# Editing a helical minibinder against a bacterial CheW-like protein

A methionine on a helix of the target, a bacterial CheW-like domain-containing protein, was the landmark of this site: three helices of the 84-residue starting minibinder met around it. All structures and outcomes here were predicted by a model, and none was measured.

Target sequence: MKMLFNKIYLLLKFDDRYLLLPQSDIELVETTSAFSRYELEEVMTFNLNKDLLIQPNSKKSNYIVLFKVELIALLCEEVENIKCEEIDVQELSSVMKLSKSPVTHLAIYKDQIACVSNSKALVKYLLEL

Starting binder: MSKKQKKLLKRIKKFDEEELYEAFSQLMDIFGPNNPEGKELMEEVEDFFENGESIDEEAEDLLEMLLDLLEAIKKRKKKKKKKK

Backbone model:
């Protein structure tokens, strides 16, 4: 079975949930205040709750994480770079792989379960493709 | 109950009830809204845990994933405890 490759992940925190994304999928990480200066008017921004469901807009977030593949961004409370050696990635069971969830793997970070995804899976999920 | 299921039950007993339900709750939160089949299997795993009823191969795979996660978390806690 193929192994997850050794890369740097961007760790996003929102609503007490950790989400790991390959750093290579990310175009820009910026504070929400600084991002307004970029004047990128067509960026679709999404806010997720702890269950990875889209929240309409009620949560204040400090950071915006823009994907390379689309003008789509996630809002989050905290963001940091994590080396793959700092996490333990777990394969999903076969039934979990068939879900509509954008989660591709689970990981353990600081004794907590974290979700692993990527920009392609998230774009498909967020745009309901 | 199969030999594999008896071994899985043994692994379950190494964790207290709070640890098991916390992990179940997190997996239900992560996958339940977007994976109704997986949610159904998690309920079967919970019944197996509580009542010892037989489960199918898909539920066994899910239970193994859960136990692997719990054991990995426990190992990380022991590693931190051994560090000064």
């Amino acid at each position: 079975m193929k192994m997850l490759f050794n890369k740097i992940y961007l760790l996003l925190k929102f609503d007490d949930r950790y989400l790991l994304l390959p750093q290579s999928d990310i175009e820009l990480v910026e504070t929400t205040s600084a991002f307004s200066r970029y004047e990128l008017e067509e960026v679709m921004t999404f806010n997720l709750n702890k269950d990875l469901l889209i929240q309409p807009n009620s949560k204040k977030s400090n950071y915006i994480v823009l994907f390379k593949v689309e003008l789509i961004a996630l809002l989050c409370e905290e963001v940091e770079n994590i080396k793959c050696e700092e996490i333990d990635v777990q394969e999903l069971s076969s039934v979990m792989k068939l879900s509509k969830s954008p989660v591709t793997h689970l990981a353990i970070y600081k004794d907590q379960i974290a979700c692993v995804s990527n920009s392609k899976a998230l774009v498909k999920y967020l745009l309901e493709l | 109950m199969s030999k594999k299921q008896k071994k899985l039950l043994k692994r379950i007993k190494k964790f207290d009830e709070e640890e098991l339900y916390e992990a179940f709750s997190q997996l239900m939160d992560i996958f339940g809204p977007n994976n109704p089949e997986g949610k159904e299997l998690m309920e079967e795993v919970e019944d197996f845990f509580e009542n010892g009823e037989s489960i199918d191969e898909e539920a066994e795979d899910l239970l193994e994933m859960l136990l692997d996660l719990l054991e990995a978390i426990k190992k990380r806690k022991k590693k931190k405890k051994k560090k000064k």

That methionine was target Met96. Each variant was made from the template, meaning the best design up to that point. Edited residues always belong to the binder, and target residues are marked as such.

## Leu69Arg

Leu69, on helix 4, rested against target Ile108 and Ile113. Arginine there was predicted to be severely damaging, and the template was kept. The binder could no longer be placed reliably, probably because a charged group was a poor match for these hydrophobic neighbors.

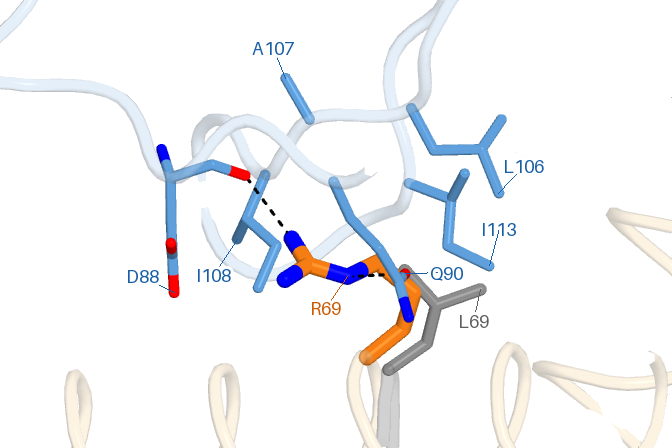
Leu69Arg near target Leu106, Ile108 and Ile113, with the old side chain gray, the new one orange and target residues blue. The close-ups each come from a single predicted structure, whose polar contacts are dashed; the description keeps to bonds found in a majority of the models.

## Phe31Ile, Gly38Ile and Asp68Tyr

Phe31, on helix 2, lay among target Leu92, Met96, Val103 and Leu106. Gly38 only grazed target Val95 and Met96, as Asp68 did target Gln90. The calculation disfavored the variant.

Ile38 met target Val95 and Tyr68 hydrogen-bonded to the backbone of target Val89, but Ile31 retained only target Met96. The shorter, branched side chain probably could not fill the ring's space, although contacts were also lost elsewhere.

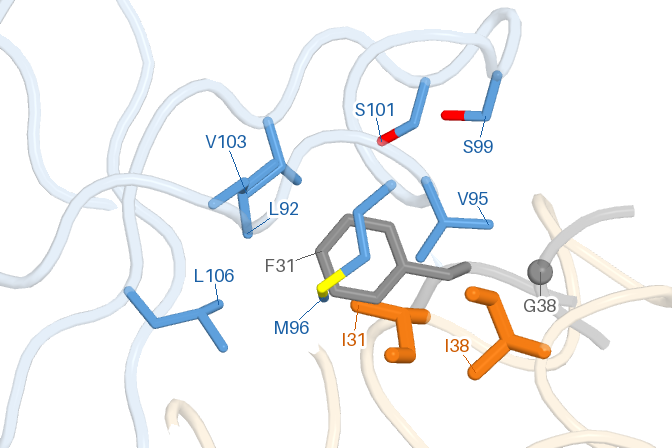
Phe31Ile and Gly38Ile with target Leu92, Val95, Met96, Val103 and Leu106.

## Leu27Arg, Glu37Tyr and Asp68Glu

Leu27, Glu37 and Asp68 made glancing contact with target Leu106, Val95 and Gln90, respectively. This variant was predicted to bind far more weakly. No dependable complex emerged to explain why, though placing arginine near the hydrophobic patch was a plausible cause.

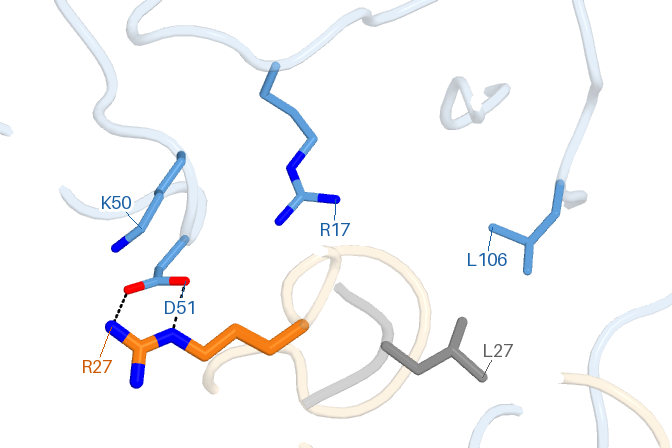
Leu27Arg with target Arg17, Lys50, Asp51 and Leu106.

## Ala23Thr, Asn34Leu and Met65Ala

Ala23 had no consistent partner. Asn34 touched target Ser101 and made a backbone hydrogen bond with target Lys100, while Met65 lay across target Leu92, Ser93 and Met96. Together the edits were predicted to weaken binding.

Thr23 brushed target Ile113, and Leu34 lost the hydrogen bond but packed against target Leu53, Ser101 and Tyr125. Ala65 scarcely reached target Ser93, so losing methionine's long nonpolar chain may have been the main cost.

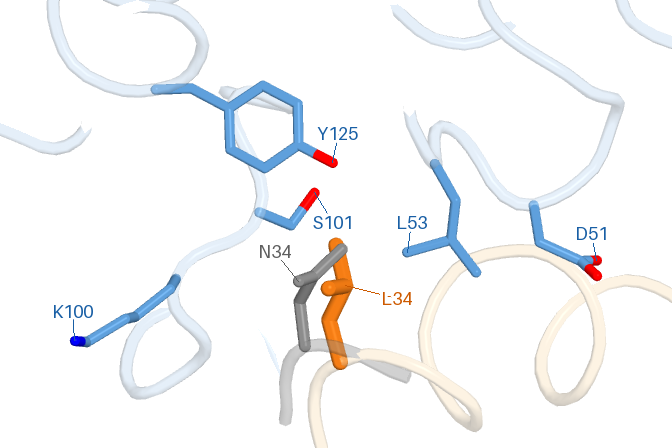
Asn34Leu with target Leu53, Lys100, Ser101 and Tyr125.

## Asp29Glu, Asn34Leu and Arg76Tyr

Asp29 sat near the like charge of target Asp51, and Asn34 beside target Lys100 and Ser101. Arg76 formed a salt bridge with target Asp88 and touched target Ile108. The combination was predicted to be advantageous and became the template.

Glu29, longer by one methylene, formed salt bridges with target Arg17 and Lys50, although target Asp51 remained close. Leu34 again reached target Leu53 and Tyr125, Tyr76 leaned on target Lys110 and Asp111, and binder Ala72 met target Ile108. Charge pairing and nonpolar packing could both have helped, but no edit was tested alone.

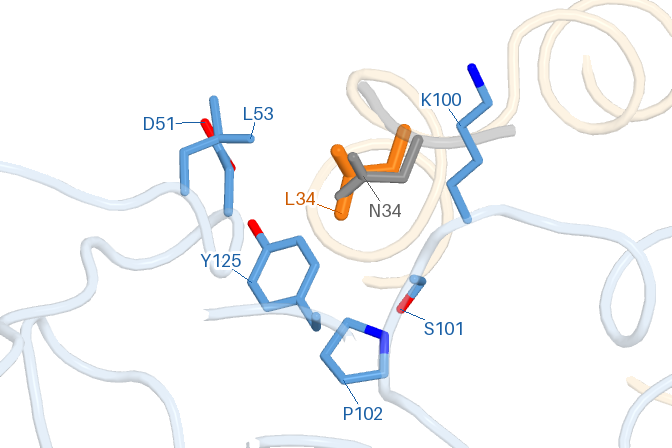
Asn34Leu among target Leu53, Ser101, Pro102 and Tyr125.

## Ala72Ile

Ala72, on helix 4, touched target Ile108. Isoleucine was predicted to be tolerated, with no clear gain, so the template stayed. Ile72 additionally reached target Asp88 and Gln90, but these polar partners probably offered little reward for extra hydrocarbon.

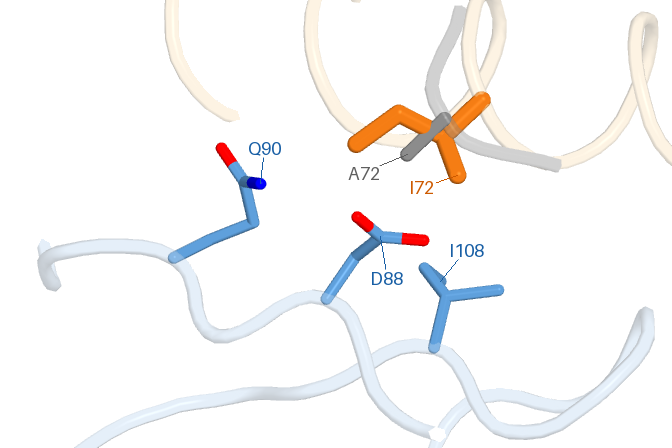
Ala72Ile with target Asp88, Gln90 and Ile108.

## Gln26Arg, Glu29Asn and Lys77Arg

Gln26 lay against target Ile113, Glu29 paired with target Arg17 and Lys50, and Lys77 touched target Asp111. Weaker binding was predicted for this set.

Arg26 gained a hydrogen bond to target Gln112, and Arg77 a salt bridge with target Asp111. Neutral Asn29, however, gave up the glutamate's salt bridges, and nearby packing thinned. Those losses apparently outweighed the gains.

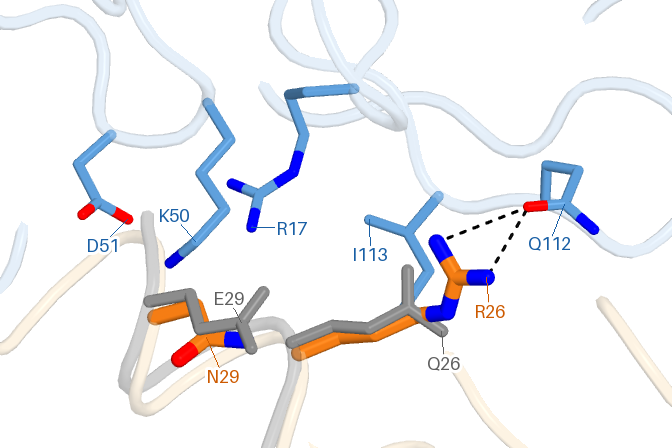
Gln26Arg and Glu29Asn with target Arg17, Lys50, Gln112 and Ile113.

## Glu29Asp, Ile30Met and Asn35Thr

Beside the salt-bridged Glu29, Ile30 contacted target Arg17 and Cys115. In the following loop, Asn35 hydrogen-bonded to the backbone of target Val95. The calculation strongly disfavored these edits.

Met30 added contact with target Ile113, but Asp29 lost the salt bridges and Thr35 the hydrogen bond. Since aspartate kept the charge, reach seemed to matter for these polar interactions.

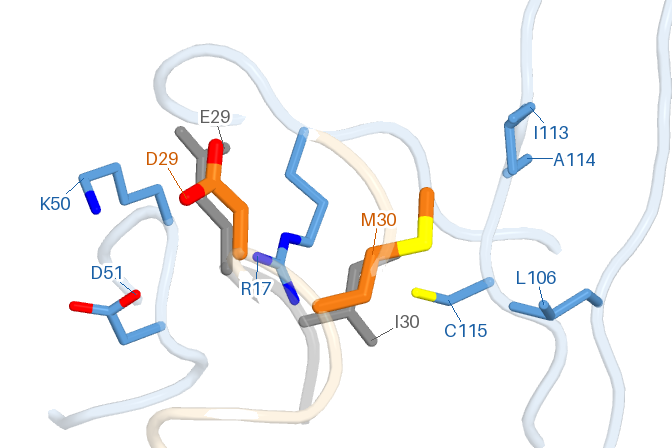
Ile30Met and Glu29Asp with target Arg17, Lys50, Ile113 and Cys115.

## Met42Val, Ala72Val and Tyr76Thr

Met42, on helix 3, touched target Met96, while Ala72 met target Ile108 and Tyr76 covered target Lys110 and Asp111. The variant was predicted to bind more weakly.

Val72 added target Asp88, but Val42 fell out of contact and Thr76 kept only target Asp111. Shortening either large side chain may have hurt, as may the modest helix propensity of valine and threonine.

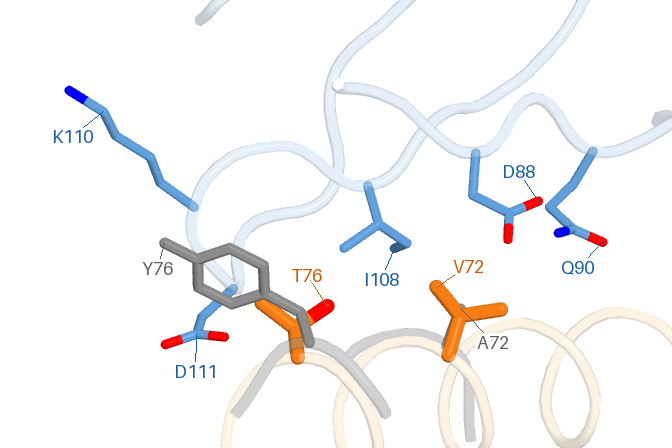
Ala72Val and Tyr76Thr with target Asp88, Ile108, Lys110 and Asp111.

## Glu29Lys, Met65Ser and Ala72Ile

In the template, Glu29 bridged to target Arg17 and Lys50, Met65 lay on target Leu92, Ser93 and Leu106, and Ala72 touched target Ile108. These edits were predicted to weaken binding greatly.

Lys29 lost the salt bridges and Ser65 most of the packing, while Ile72 again reached target Asp88 and Gln90. Because Ala72Ile alone had been neutral, the charge reversal and the small polar serine were the likelier causes.

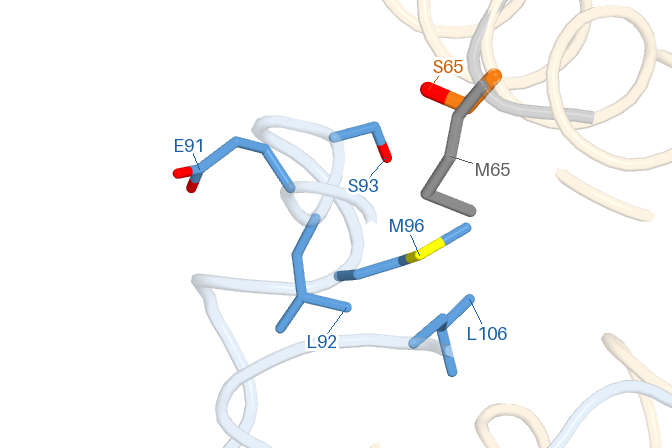
Met65Ser with target Leu92, Ser93, Met96 and Leu106.

## Glu37Tyr, Leu69Glu and Tyr76Met

Glu37 skimmed target Val95, Leu69 nestled among target Gln90, Leu106 and Ile108, and Tyr76 rested on target Lys110 and Asp111. The set was predicted to be highly damaging.

The binding geometry was too uncertain to read contacts from. As with Leu69Arg, the cost of burying a charge was a reasonable suspect, though the other edits may have contributed.

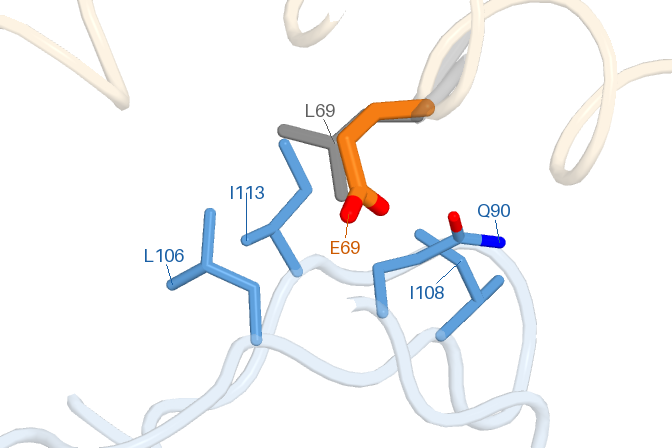
Leu69Glu with target Gln90, Leu106, Ile108 and Ile113.

## Pro33Ala, Leu69Phe and Lys77Asn

Pro33 touched target Asp51 and Leu53, Leu69 met target Gln90, Leu106 and Ile108, and Lys77 reached target Asp111. Much weaker binding was predicted.

Phe69 kept the leucine's partners and added target Ile113. However, Asn77 lost contact, binder residues 33 and 34 left target Leu53, and binder Glu29 parted from target Arg17. The bulky ring may have shifted the binder, but its effect could not be separated from the other edits.

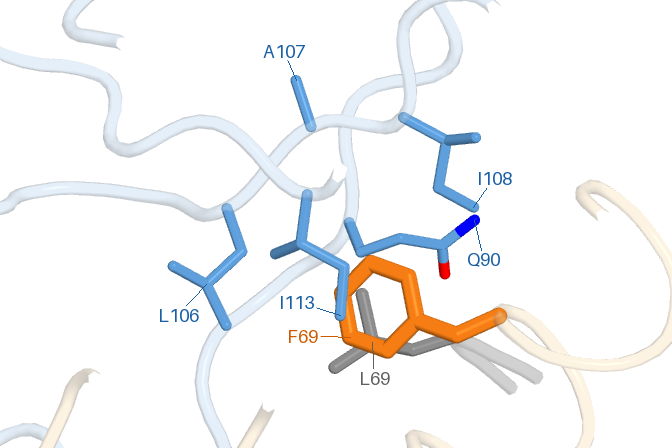
Leu69Phe with target Gln90, Leu106, Ile108 and Ile113.

## Gly38Met

Gly38, on helix 3, sat at the fringe of target Val95 and Met96. The calculation was indifferent to methionine here, and the template was retained. Met38 and binder Leu27 and Met65 gained contact with target Met96, while binder Met42 and Leu62 lost it, suggesting that packing was merely redistributed.

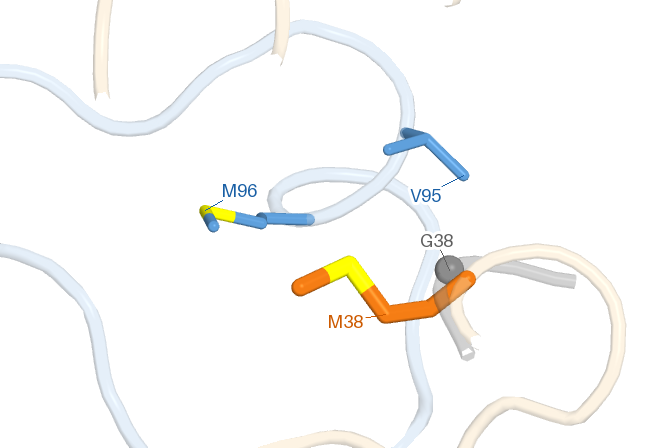
Gly38Met with target Val95 and Met96.

## Ser25Asn, Glu46Lys and Glu58Asp

Ser25, Glu46 and Glu58, on helices 2, 3 and 4, made no lasting contact with the target. The variant was favored by the calculation and became the template. The new residues also stayed clear of the target, so contacts did not explain the gain.

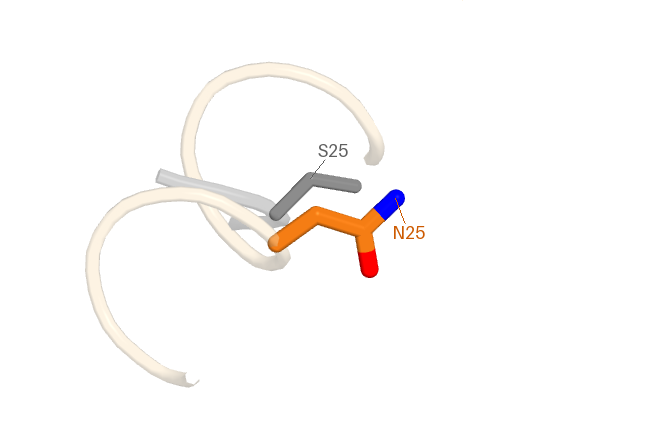
Ser25Asn, with no target residue near enough to draw.

## Leu34Asp, Met42Leu and Lys77His

Leu34 sat against target Leu53, Ser101 and Tyr125, Met42 against target Met96, and Lys77 against target Asp111. These edits were predicted to be damaging.

His77 kept its partner, but Leu42 did not, and Asp34 made only faint contacts. A short carboxylate probably suited the nonpolar surface poorly, and leucine, like valine earlier, seemed to lack methionine's reach.

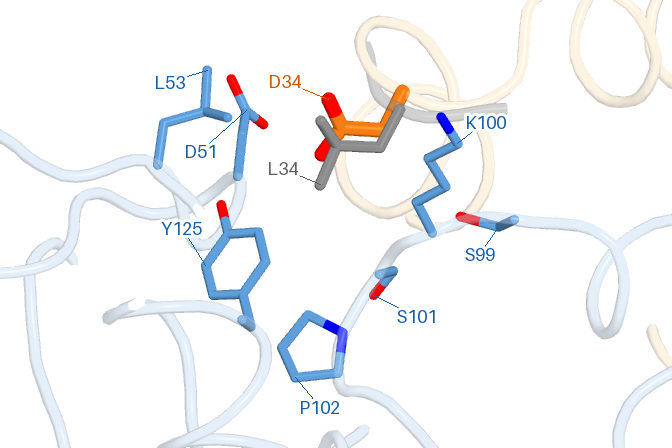
Leu34Asp with target Asp51, Leu53, Ser101 and Tyr125.

## Pro33Lys

Pro33, near the end of helix 2, rested on target Asp51 and Leu53. Lysine was predicted to strengthen binding and was carried forward.

Lys33 kept both partners and added a salt bridge with target Asp51. Its hydrocarbon stem probably replaced the proline's packing while its amine complemented an acid that lay close to binder Glu29.

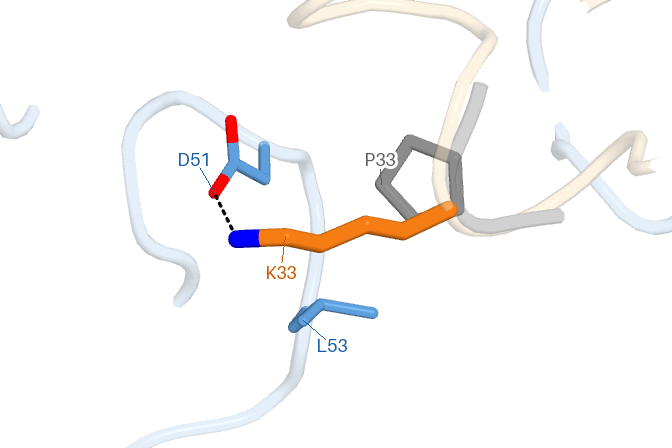
Pro33Lys with target Asp51 and Leu53.

## What this target wants from a binder

The best design carried Ser25Asn, Asp29Glu, Pro33Lys, Asn34Leu, Glu46Lys, Glu58Asp and Arg76Tyr. It was predicted to bind far more tightly than the start, with a confidently modelled interface.

Final binder: MSKKQKKLLKRIKKFDEEELYEAFNQLMEIFGKLNPEGKELMEEVKDFFENGESIDEDAEDLLEMLLDLLEAIKKYKKKKKKKK

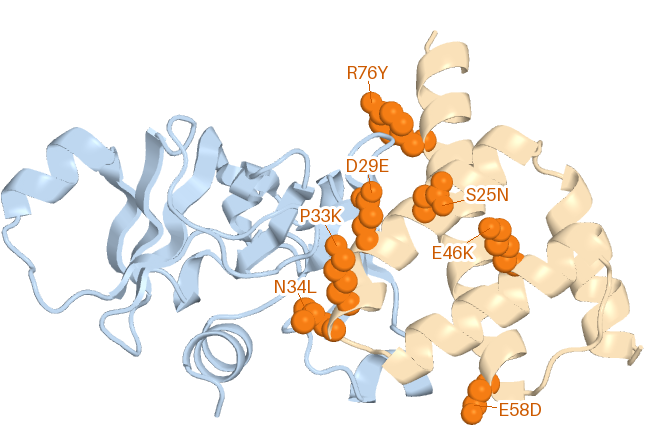
The final complex, with the target pale blue, the binder pale orange and side chains that differ from the start as orange spheres.

The predictions favored a hydrophobic center, with binder Phe31, Met42 and Met65 covering the patch around target Leu92, Met96 and Leu106, and binder Leu69 against target Leu106 and Ile108. Around it they favored glutamate at binder position 29 for target Arg17 and Lys50, lysine at 33 for target Asp51, and leucine at 34 for target Leu53 and Tyr125. The best design also kept Asn35 bonded to the target backbone and placed Tyr76 on target Lys110 and Asp111.

The calculation disfavored variants that put a charge at binder position 69, shrank the central side chains, or shortened, neutralized or reversed Glu29. Extra bulk alone at 38 or 72 brought no predicted benefit. The evidence was most direct for choosing Lys33 and avoiding Arg69, each tested singly, while the other preferences were inferred from combined edits.